# Substitutions in a minibinder against a septum formation initiator subfamily protein

The starting design was a 78-residue helical minibinder, modeled against a septum formation initiator subfamily protein from Actinomycetes. All structures and binding effects described here were computed, not measured.

Target sequence: MVDRADLEAVARQLGREPRGVLEISYRCADGQPGVVKTAPKLPDGTPFPTLYYLTHPVLTAAASRLETTGVMREMTERLRQDPDLAAKYRRAHESYLAERDAIESLGTTYSAGGMPDRVKCLHVLIAHSLAKGPGMNPLGDEALALLSGEPGIAEVLRWP

Starting design: SRKKIYDLVSDYLQNQGDKKLLERIFELFYKITKKNKNKGVPKKKIYKKVYKEAKKEFGDELEDGEIKQIFLLVYNAL

Predicted structure:
């Protein structure tokens, strides 16, 4: 069960009431929530496919800056050219889907973040890596390594 | 409300584009869906209208699955 204090912290991080928080999946080094696991459906039954959501403002800002660098295009191109990377990324996609379906199936093969064939959202990939640990999402792991030089990251991120 | 629906779409897309792109995407889906839902147009027919316009305007930015998801978020919340 998620602590009320943690839900209040997430609400402050997001600037709104969080929806469907099932657990805190990563806690940052400053003691704040970093990633939440969210229910696959909204209360009205509408599908919401994002399973792991990045909430810490230092991490979300750093991810957003990284997304402006062209790295997502480069990563997507590497998926086409590197079959070992593509296979690992597909396994990350399949693991993400399996976890979400174990909670409640959405009847779709789409996971999130552009998986398995593209990189469309580093926030999703970073959240996945932080929730599951190194070795699960190779491009989330890579994105986290790239964040290590960002302002404020050392204070909040313990990676790997 | 319009703001509540915007927040849902924003949460789904996160920072997949700049905020101006997010606003343009939301406005297209919201305007077409609201107008047609108020007229009682069947959901599948509204989706076809939304899909056509979204592919025309945002085909390079949005995959088919994303178009369907944004539509569902907007339609169900209206």
């Amino acid at each position: 069960m998620v602590d009320r204090a943690d839900l209040e912290a997430v609400a402050r991080q997001l600037g709104r009431e969080p929806r469907g928080v099932l657990e805190i999946s990563y806690r940052c080094a400053d003691g704040q929530p970093g990633v939440v696991k969210t229910a696959p459906k909204l209360p009205d039954g509408t599908p919401f496919p994002t399973l792991y959501y990045l909430t810490h403002p230092v991490l979300t800002a750093a991810a957003s800056r990284l997304e402006t660098t062209g790295v997502m295009r480069e990563m997507t191109e590497r998926l086409r050219q590197d079959p070992d990377l593509a296979a690992k990324y597909r396994r990350a996609h399949e693991s993400y889907l399996a976890e979400r379906d174990a909670i409640e199936s959405l009847g779709t093969t789409y996971s999130a973040g552009g998986m398995p064939d593209r990189v469309k959202c580093l926030h999703v990939l970073i959240a996945h890596s932080l929730a599951k640990g190194p070795g699960m999402n190779p491009l989330g792991d890579e994105a986290l390594a790239l964040l290590s030089g960002e302002p404020g990251i050392a204070e909040v991120l313990r990676w790997p | 409300s319009r703001k509540k629906i915007y927040d849902l779409v924003s949460d789904y897309l996160q920072n997949q584009g700049d905020k101006k792109l997010l606003e343009r995407i939301f406005e297209l889906f919201y305007k077409i869906t609201k107008k047609n839902k108020n007229k009682g147009v069947p959901k599948k027919k509204i989706y076809k209208k939304v899909y056509k316009e979204a592919k025309k305007e945002f085909g390079d930015e949005l995959e088919d699955g994303e178009i369907k998801q944004i539509f569902l978020l907007v339609y169900n919340a209206l």

On the binder's first helix, L8 rested against target R19 and L42, and Y12 against target F48 and P49. Binder D11 formed salt bridges with target R16 and R19 and a backbone hydrogen bond to target Y53. In the following loop, Q14 lay against target Y53, C121 and H123. Binder E61, E63 and E66 gathered around target K120, with E63 also pairing with target R118. Along the fourth helix, Q69, L73 and N76 followed the target loop from T46 to P49.

Trial 1. The D7N+Q14E+E63R+Q69R variant's predicted engagement with the target faded sharply. It could not be placed reliably, so its contacts are unknown. E63R put a positive charge where an acid had paired with target R118, making repulsion plausible, but the four substitutions were not separated.

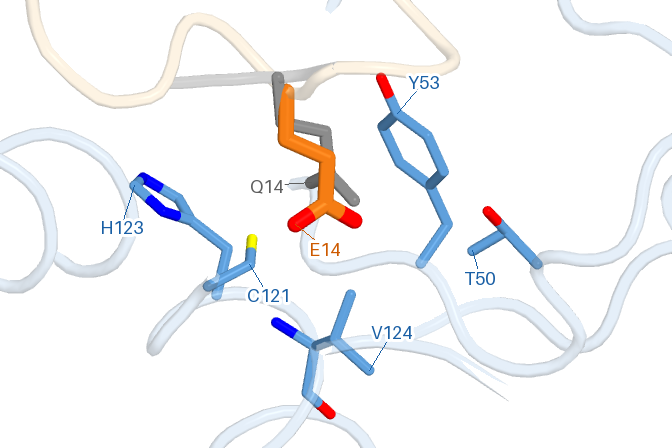
Q14E laid onto the earlier pose near target Y53, C121 and H123, with the old side chain gray, the new one orange and target residues blue. Only one of the repeated predictions is pictured each time, with dashes for its possible hydrogen bonds; a bond that most other predictions lack is treated as absent in the text.

Trial 2. With G17H, the binder was predicted to bind about as tightly as the starting design. Neither glycine nor histidine at this loop position made a lasting target contact, and the substitution was not kept.

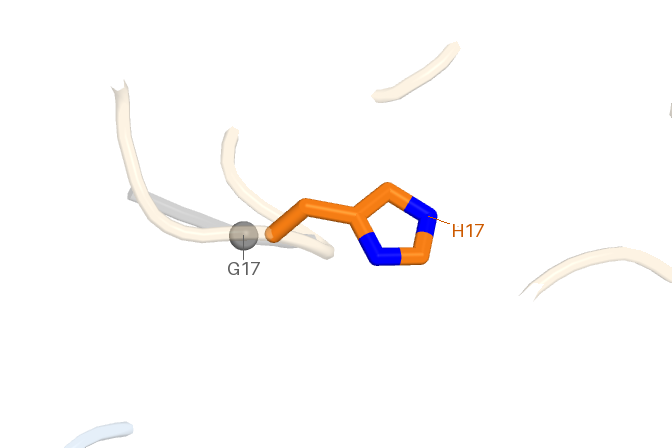
G17H, with no target residue close enough to be drawn.

Trial 3. Modeled next was L8M+N15F+E63Q+L73I, which severely impaired predicted binding and gave no dependable pose. E63Q removed the charge that had paired with target R118, while L8M and L73I reshaped side chains touching target L42 and F48, respectively. Any of the four could have contributed.

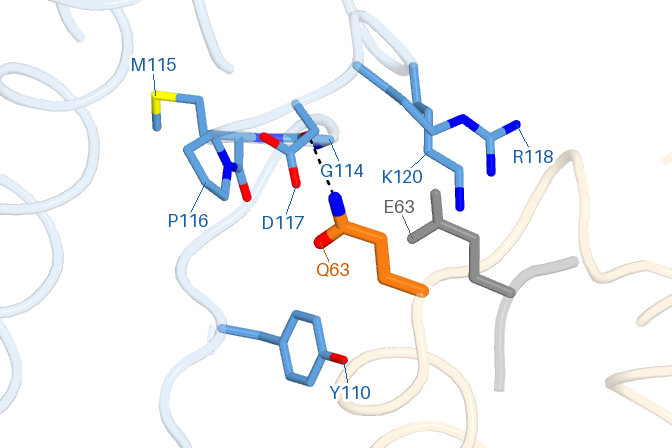
E63Q near target Y110, R118 and K120.

Trial 4. Y12R+N15D greatly reduced predicted binding, and the binder's placement was again uncertain. Binder N15 had made no regular contact, whereas Y12 had covered target F48 and P49. A charged arginine probably suits that nonpolar patch less well than an aromatic ring, although N15D may share responsibility.

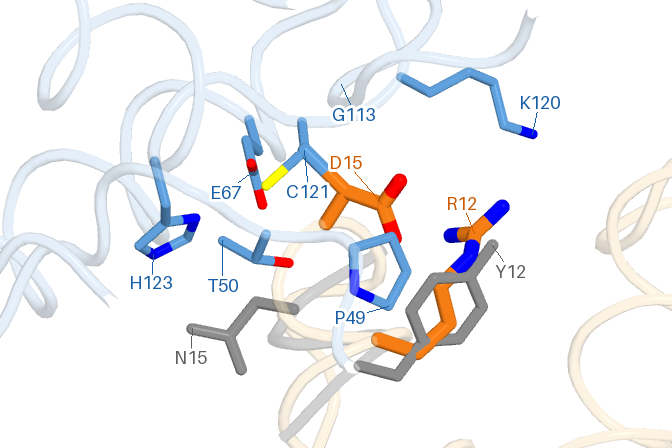
Y12R+N15D near target P49, E67, K120 and C121.

Trial 5. For G65E, the computed outcome was positive for binding. Glycine in the fourth helix had offered the target nothing, while glutamate reached target Y110. Elsewhere, binder D11 gained another hydrogen bond to target Y53. The added contact and glutamate's greater preference for helices may both have helped. This variant became the best design so far.

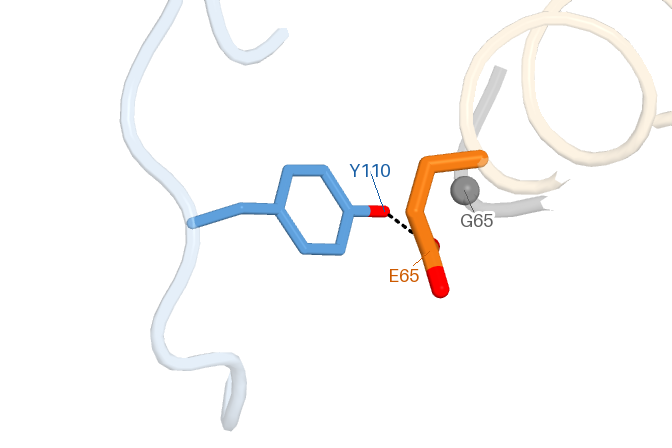
G65E beside target Y110.

Trial 6. With D11L+L13N+E61R+E65D, predicted binding deteriorated greatly. Binder L11 touched target R16, L42 and F48 but could not maintain the two salt bridges, and R61 lost the backbone hydrogen bond to target K120. The pose shifted, separating binder Y12 from target F48 and P49. Binder D65 still met target Y110, and N13 and Q14 gained hydrogen bonds to target Y53 and L54, respectively, apparently without offsetting the losses.

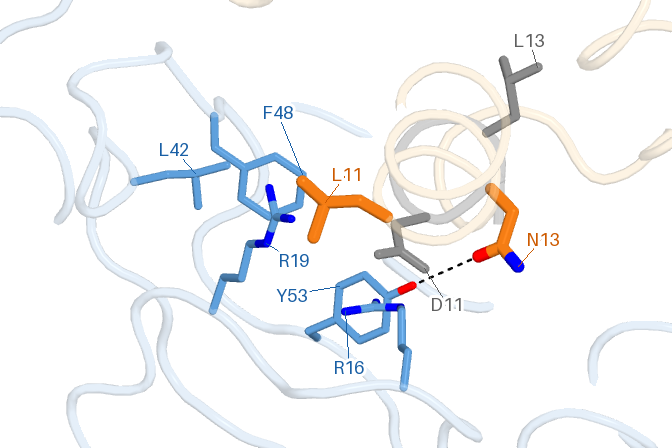
D11L+L13N near target R16, R19, L42, F48 and Y53.

Trial 7. The L8M+E65D variant's modeled engagement with the target weakened. Methionine stayed against target R19 but lost L42, while aspartate still touched target Y110. Branched leucine may fit its site better, though a cost from aspartate, which favors helices less than glutamate, cannot be excluded.

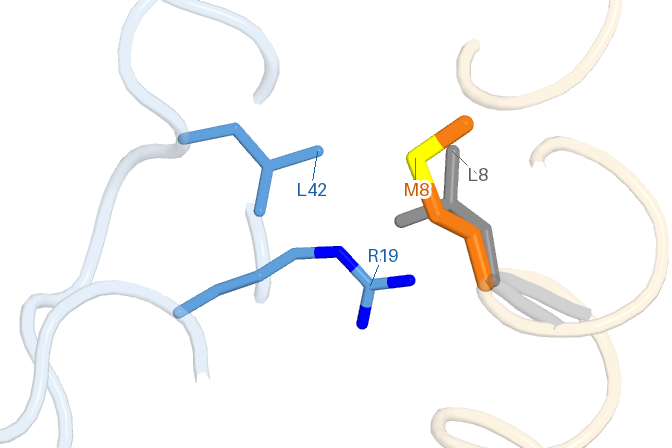
L8M near target R19 and L42.

Trial 8. With G17H+L73F, the binder was predicted to bind more tightly. Leucine at position 73 had touched only target F48, whereas the larger phenylalanine spanned target L42, T46 and F48. Binder L8 also reached target F48, and D11 gained contact with target R16 while keeping only its backbone bond to Y53. Since H17 still lacked a stable contact and had been neutral alone, fuller nonpolar packing by F73 was the likelier cause. Both substitutions were carried forward.

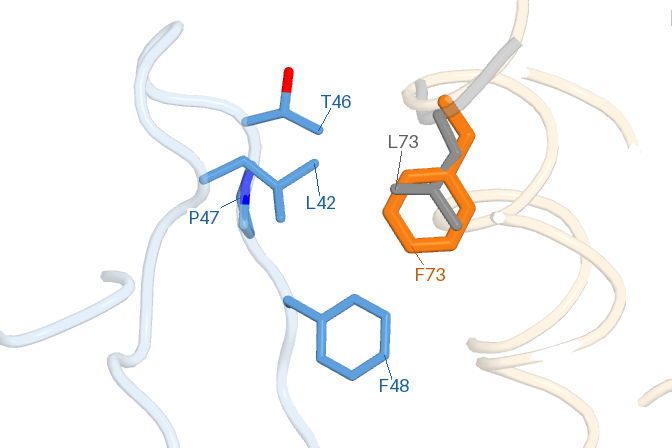
L73F beside target L42, T46, P47 and F48.

Trial 9. Here the model carried E65M+E66M, which impaired predicted binding. Binder M65 still lay against target Y110, but M66 only grazed Y110 and K120. The salt bridge to target K120 disappeared, as did the backbone bond from binder E61, suggesting that this lysine is better served by an acidic partner.

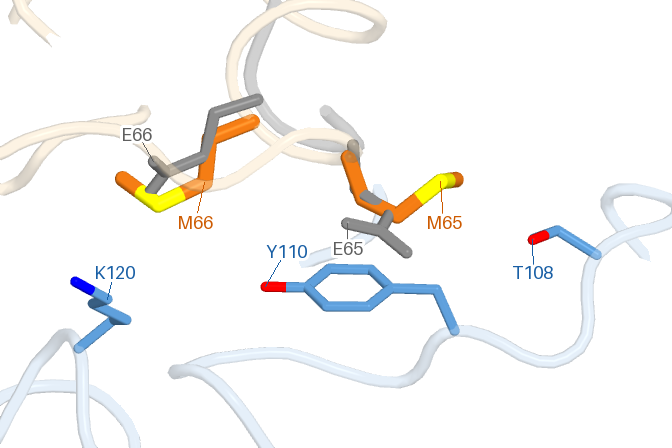
E65M+E66M near target T108, Y110 and K120.

Trial 10. Relative to the best design so far, Q16T+L72G+F73M+N76D reduced predicted binding by a wide margin. Binder position 16 remained out of contact. G72 gave up the contact with target P47, M73 retained only target T46, and D76 lost the hydrogen bond to T46. The fourth helix's hold on this target loop thus thinned at three positions together, which probably explains the decline.

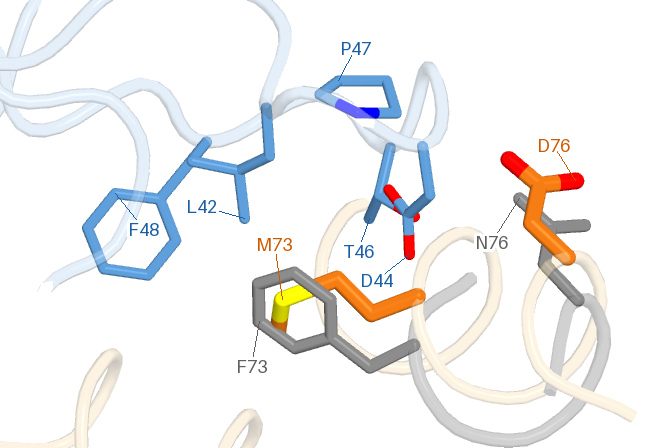
F73M+N76D near target L42, T46, P47 and F48.

Trial 11. The computed outcome of Q14N was negative for binding. Asparagine, one carbon shorter than glutamine, still touched target C121 and H123 but no longer reached Y53. This single substitution suggested that reach matters at binder position 14.

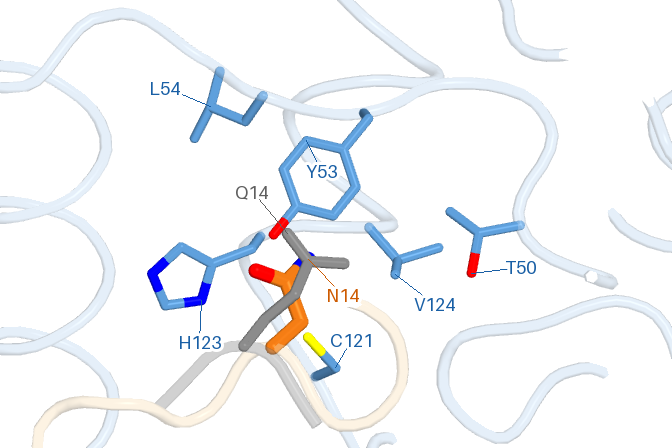
Q14N near target Y53, C121 and H123.

Trial 12. With Q14Y+Q16R, predicted binding deteriorated markedly. Tyrosine kept all of glutamine's partners and added target L54, including a hydrogen bond to its backbone. Binder R16 only brushed target E67 and K120, while binder E61 and E66 lost their polar links to K120. The bulky ring or the added positive charge may have disturbed that site at a cost exceeding the local gain.

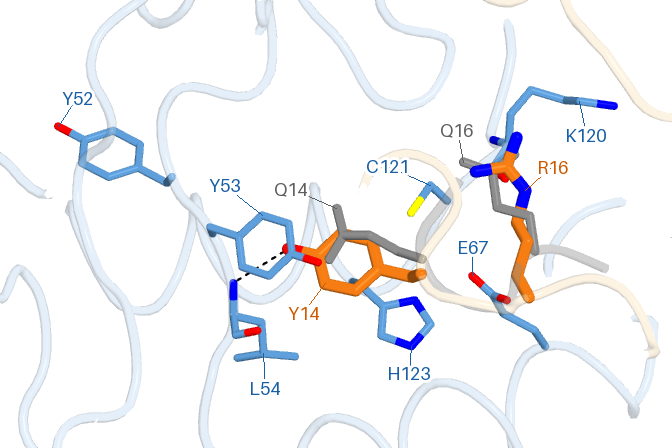
Q14Y+Q16R near target Y53, L54, E67, K120 and H123.

Trial 13. The D11W+Q14V variant's predicted engagement with the target fell steeply. Tryptophan lay against target L14, R16, F48 and Y53 but sacrificed both salt bridges. Valine lost target C121, which binder N15 picked up. Binder L8 also parted from target R19 and F48, and E61 from target K120. As in trial 6, nonpolar contact seemed a poor exchange for the charge at position 11, though neither trial isolated it.

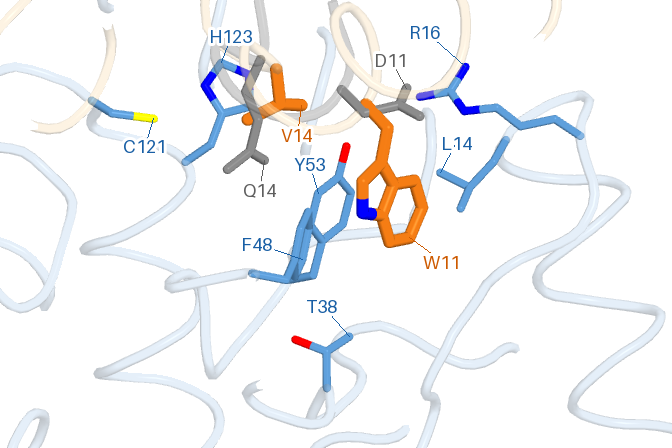
D11W+Q14V near target L14, R16, F48, Y53 and H123.

Trial 14. With L8P+D11R, the binder was expected to bind far less tightly, and no trustworthy arrangement emerged. Proline could have disrupted the first helix as well as removing leucine's contacts. Arginine at binder position 11 would have faced the like charges of target R16 and R19.

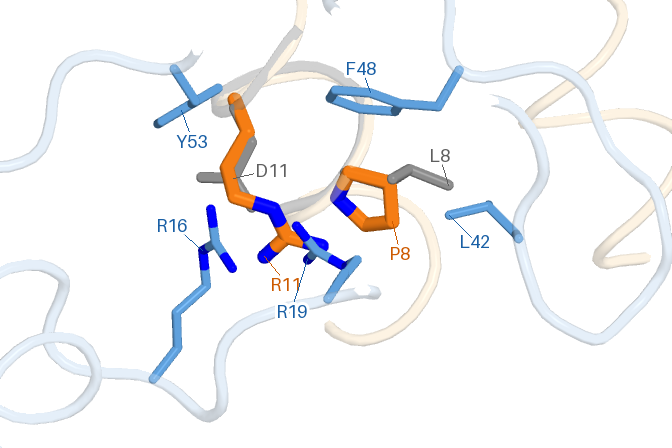
L8P+D11R laid onto the earlier pose near target R16, R19, L42 and F48.

Trial 15. Modeling N15G+E63G indicated impaired binding. Binder G63 lost the salt bridge to target R118 and the contact with K120, while G15 scarcely reached target E67. Binder Q14 traded contact with target C121 for a hydrogen bond to the L54 backbone. The lost charge pair was a plausible cause, as was added loop flexibility from two glycines.

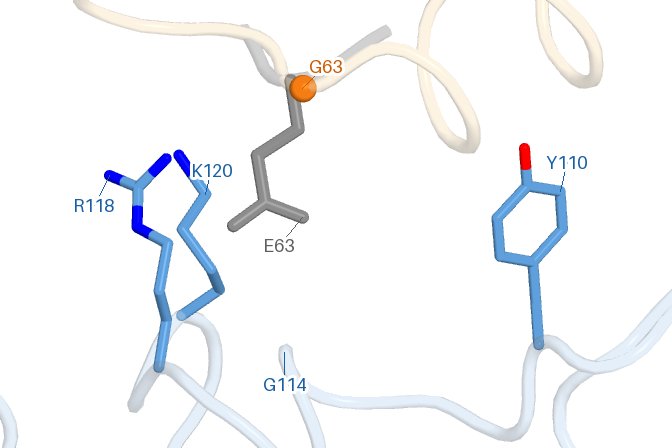
E63G near target Y110, R118 and K120.

Trial 16. Q14R+N15S+L28K+Q69F improved predicted binding. The long R14 kept target Y53 and H123 and hydrogen-bonded to the L54 backbone. Binder S15 took over the contact with target C121, and both S15 and H17 hydrogen-bonded to target E67. Binder F69 gave up a hydrogen bond to the target P47 backbone but spread its ring across P47, P49 and Y110. Binder K28 stayed out of contact, and F73 lost target L42. The new polar links and aromatic packing may both have helped, but no single substitution could be credited. All four were kept.

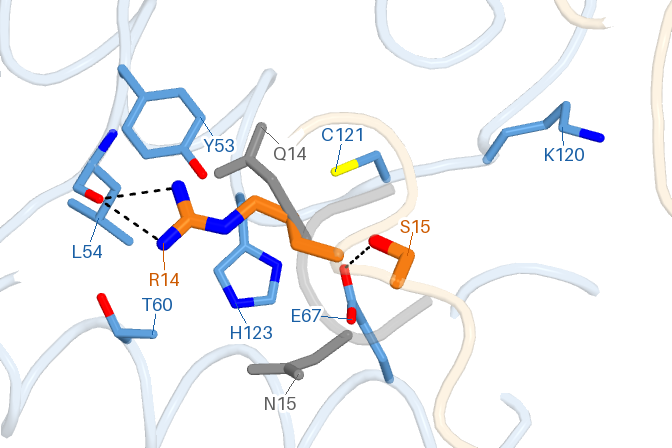
Q14R+N15S near target Y53, L54, E67, C121 and H123.

Trial 17. For E61D, the computed outcome was essentially flat. The shorter acid preserved both the charge and the backbone hydrogen bond to target K120, which may explain the tolerance. E61 was retained.

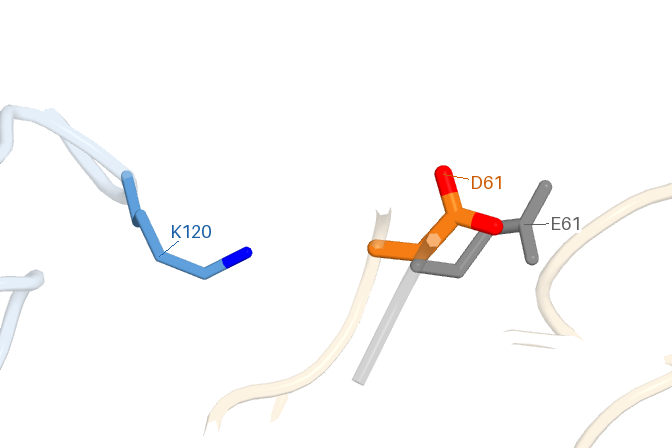
E61D beside target K120.

The best design overall came from trial 16 and carried Q14R+N15S+G17H+L28K+G65E+Q69F+L73F. Its interface was modeled with confidence, and its predicted binding was far better than that of the starting design.

Final design: SRKKIYDLVSDYLRSQHDKKLLERIFEKFYKITKKNKNKGVPKKKIYKKVYKEAKKEFGDELEDEEIKFIFLFVYNAL

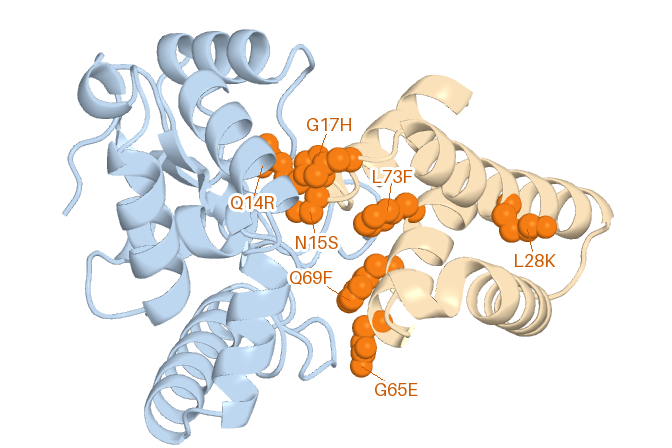
The final complex, with the target pale blue, the binder pale orange and side chains that differ from the start as orange spheres.

The predictions favored a binder that covers the target's nonpolar loop while supplying acids to two basic patches. Binder L8, Y12, F69, L72 and F73 covered target L42 and the T46 to P49 stretch, with aromatic rings at 12, 69 and 73 and a hydrogen bond from N76 to target T46. Binder D11 paired with target R16 and R19, E63 with target R118, and E66 with target K120. Either acid served at position 61, and E65 was preferred to glycine beside target Y110. In the binder's first loop, the favored combination was a long, flexible side chain at 14 reaching target Y53, with hydrogen-bonding residues at 15 and 17 facing target E67.

The predictions disfavored shortening position 14 and, on the evidence of combined substitutions, neutralizing or reversing the acids at 11, 61, 63 and 66. Variants that replaced L8 or Y12, or stripped back the fourth helix's contacts, also fared worse. Extra local contacts did not rescue variants that gave up the salt bridges.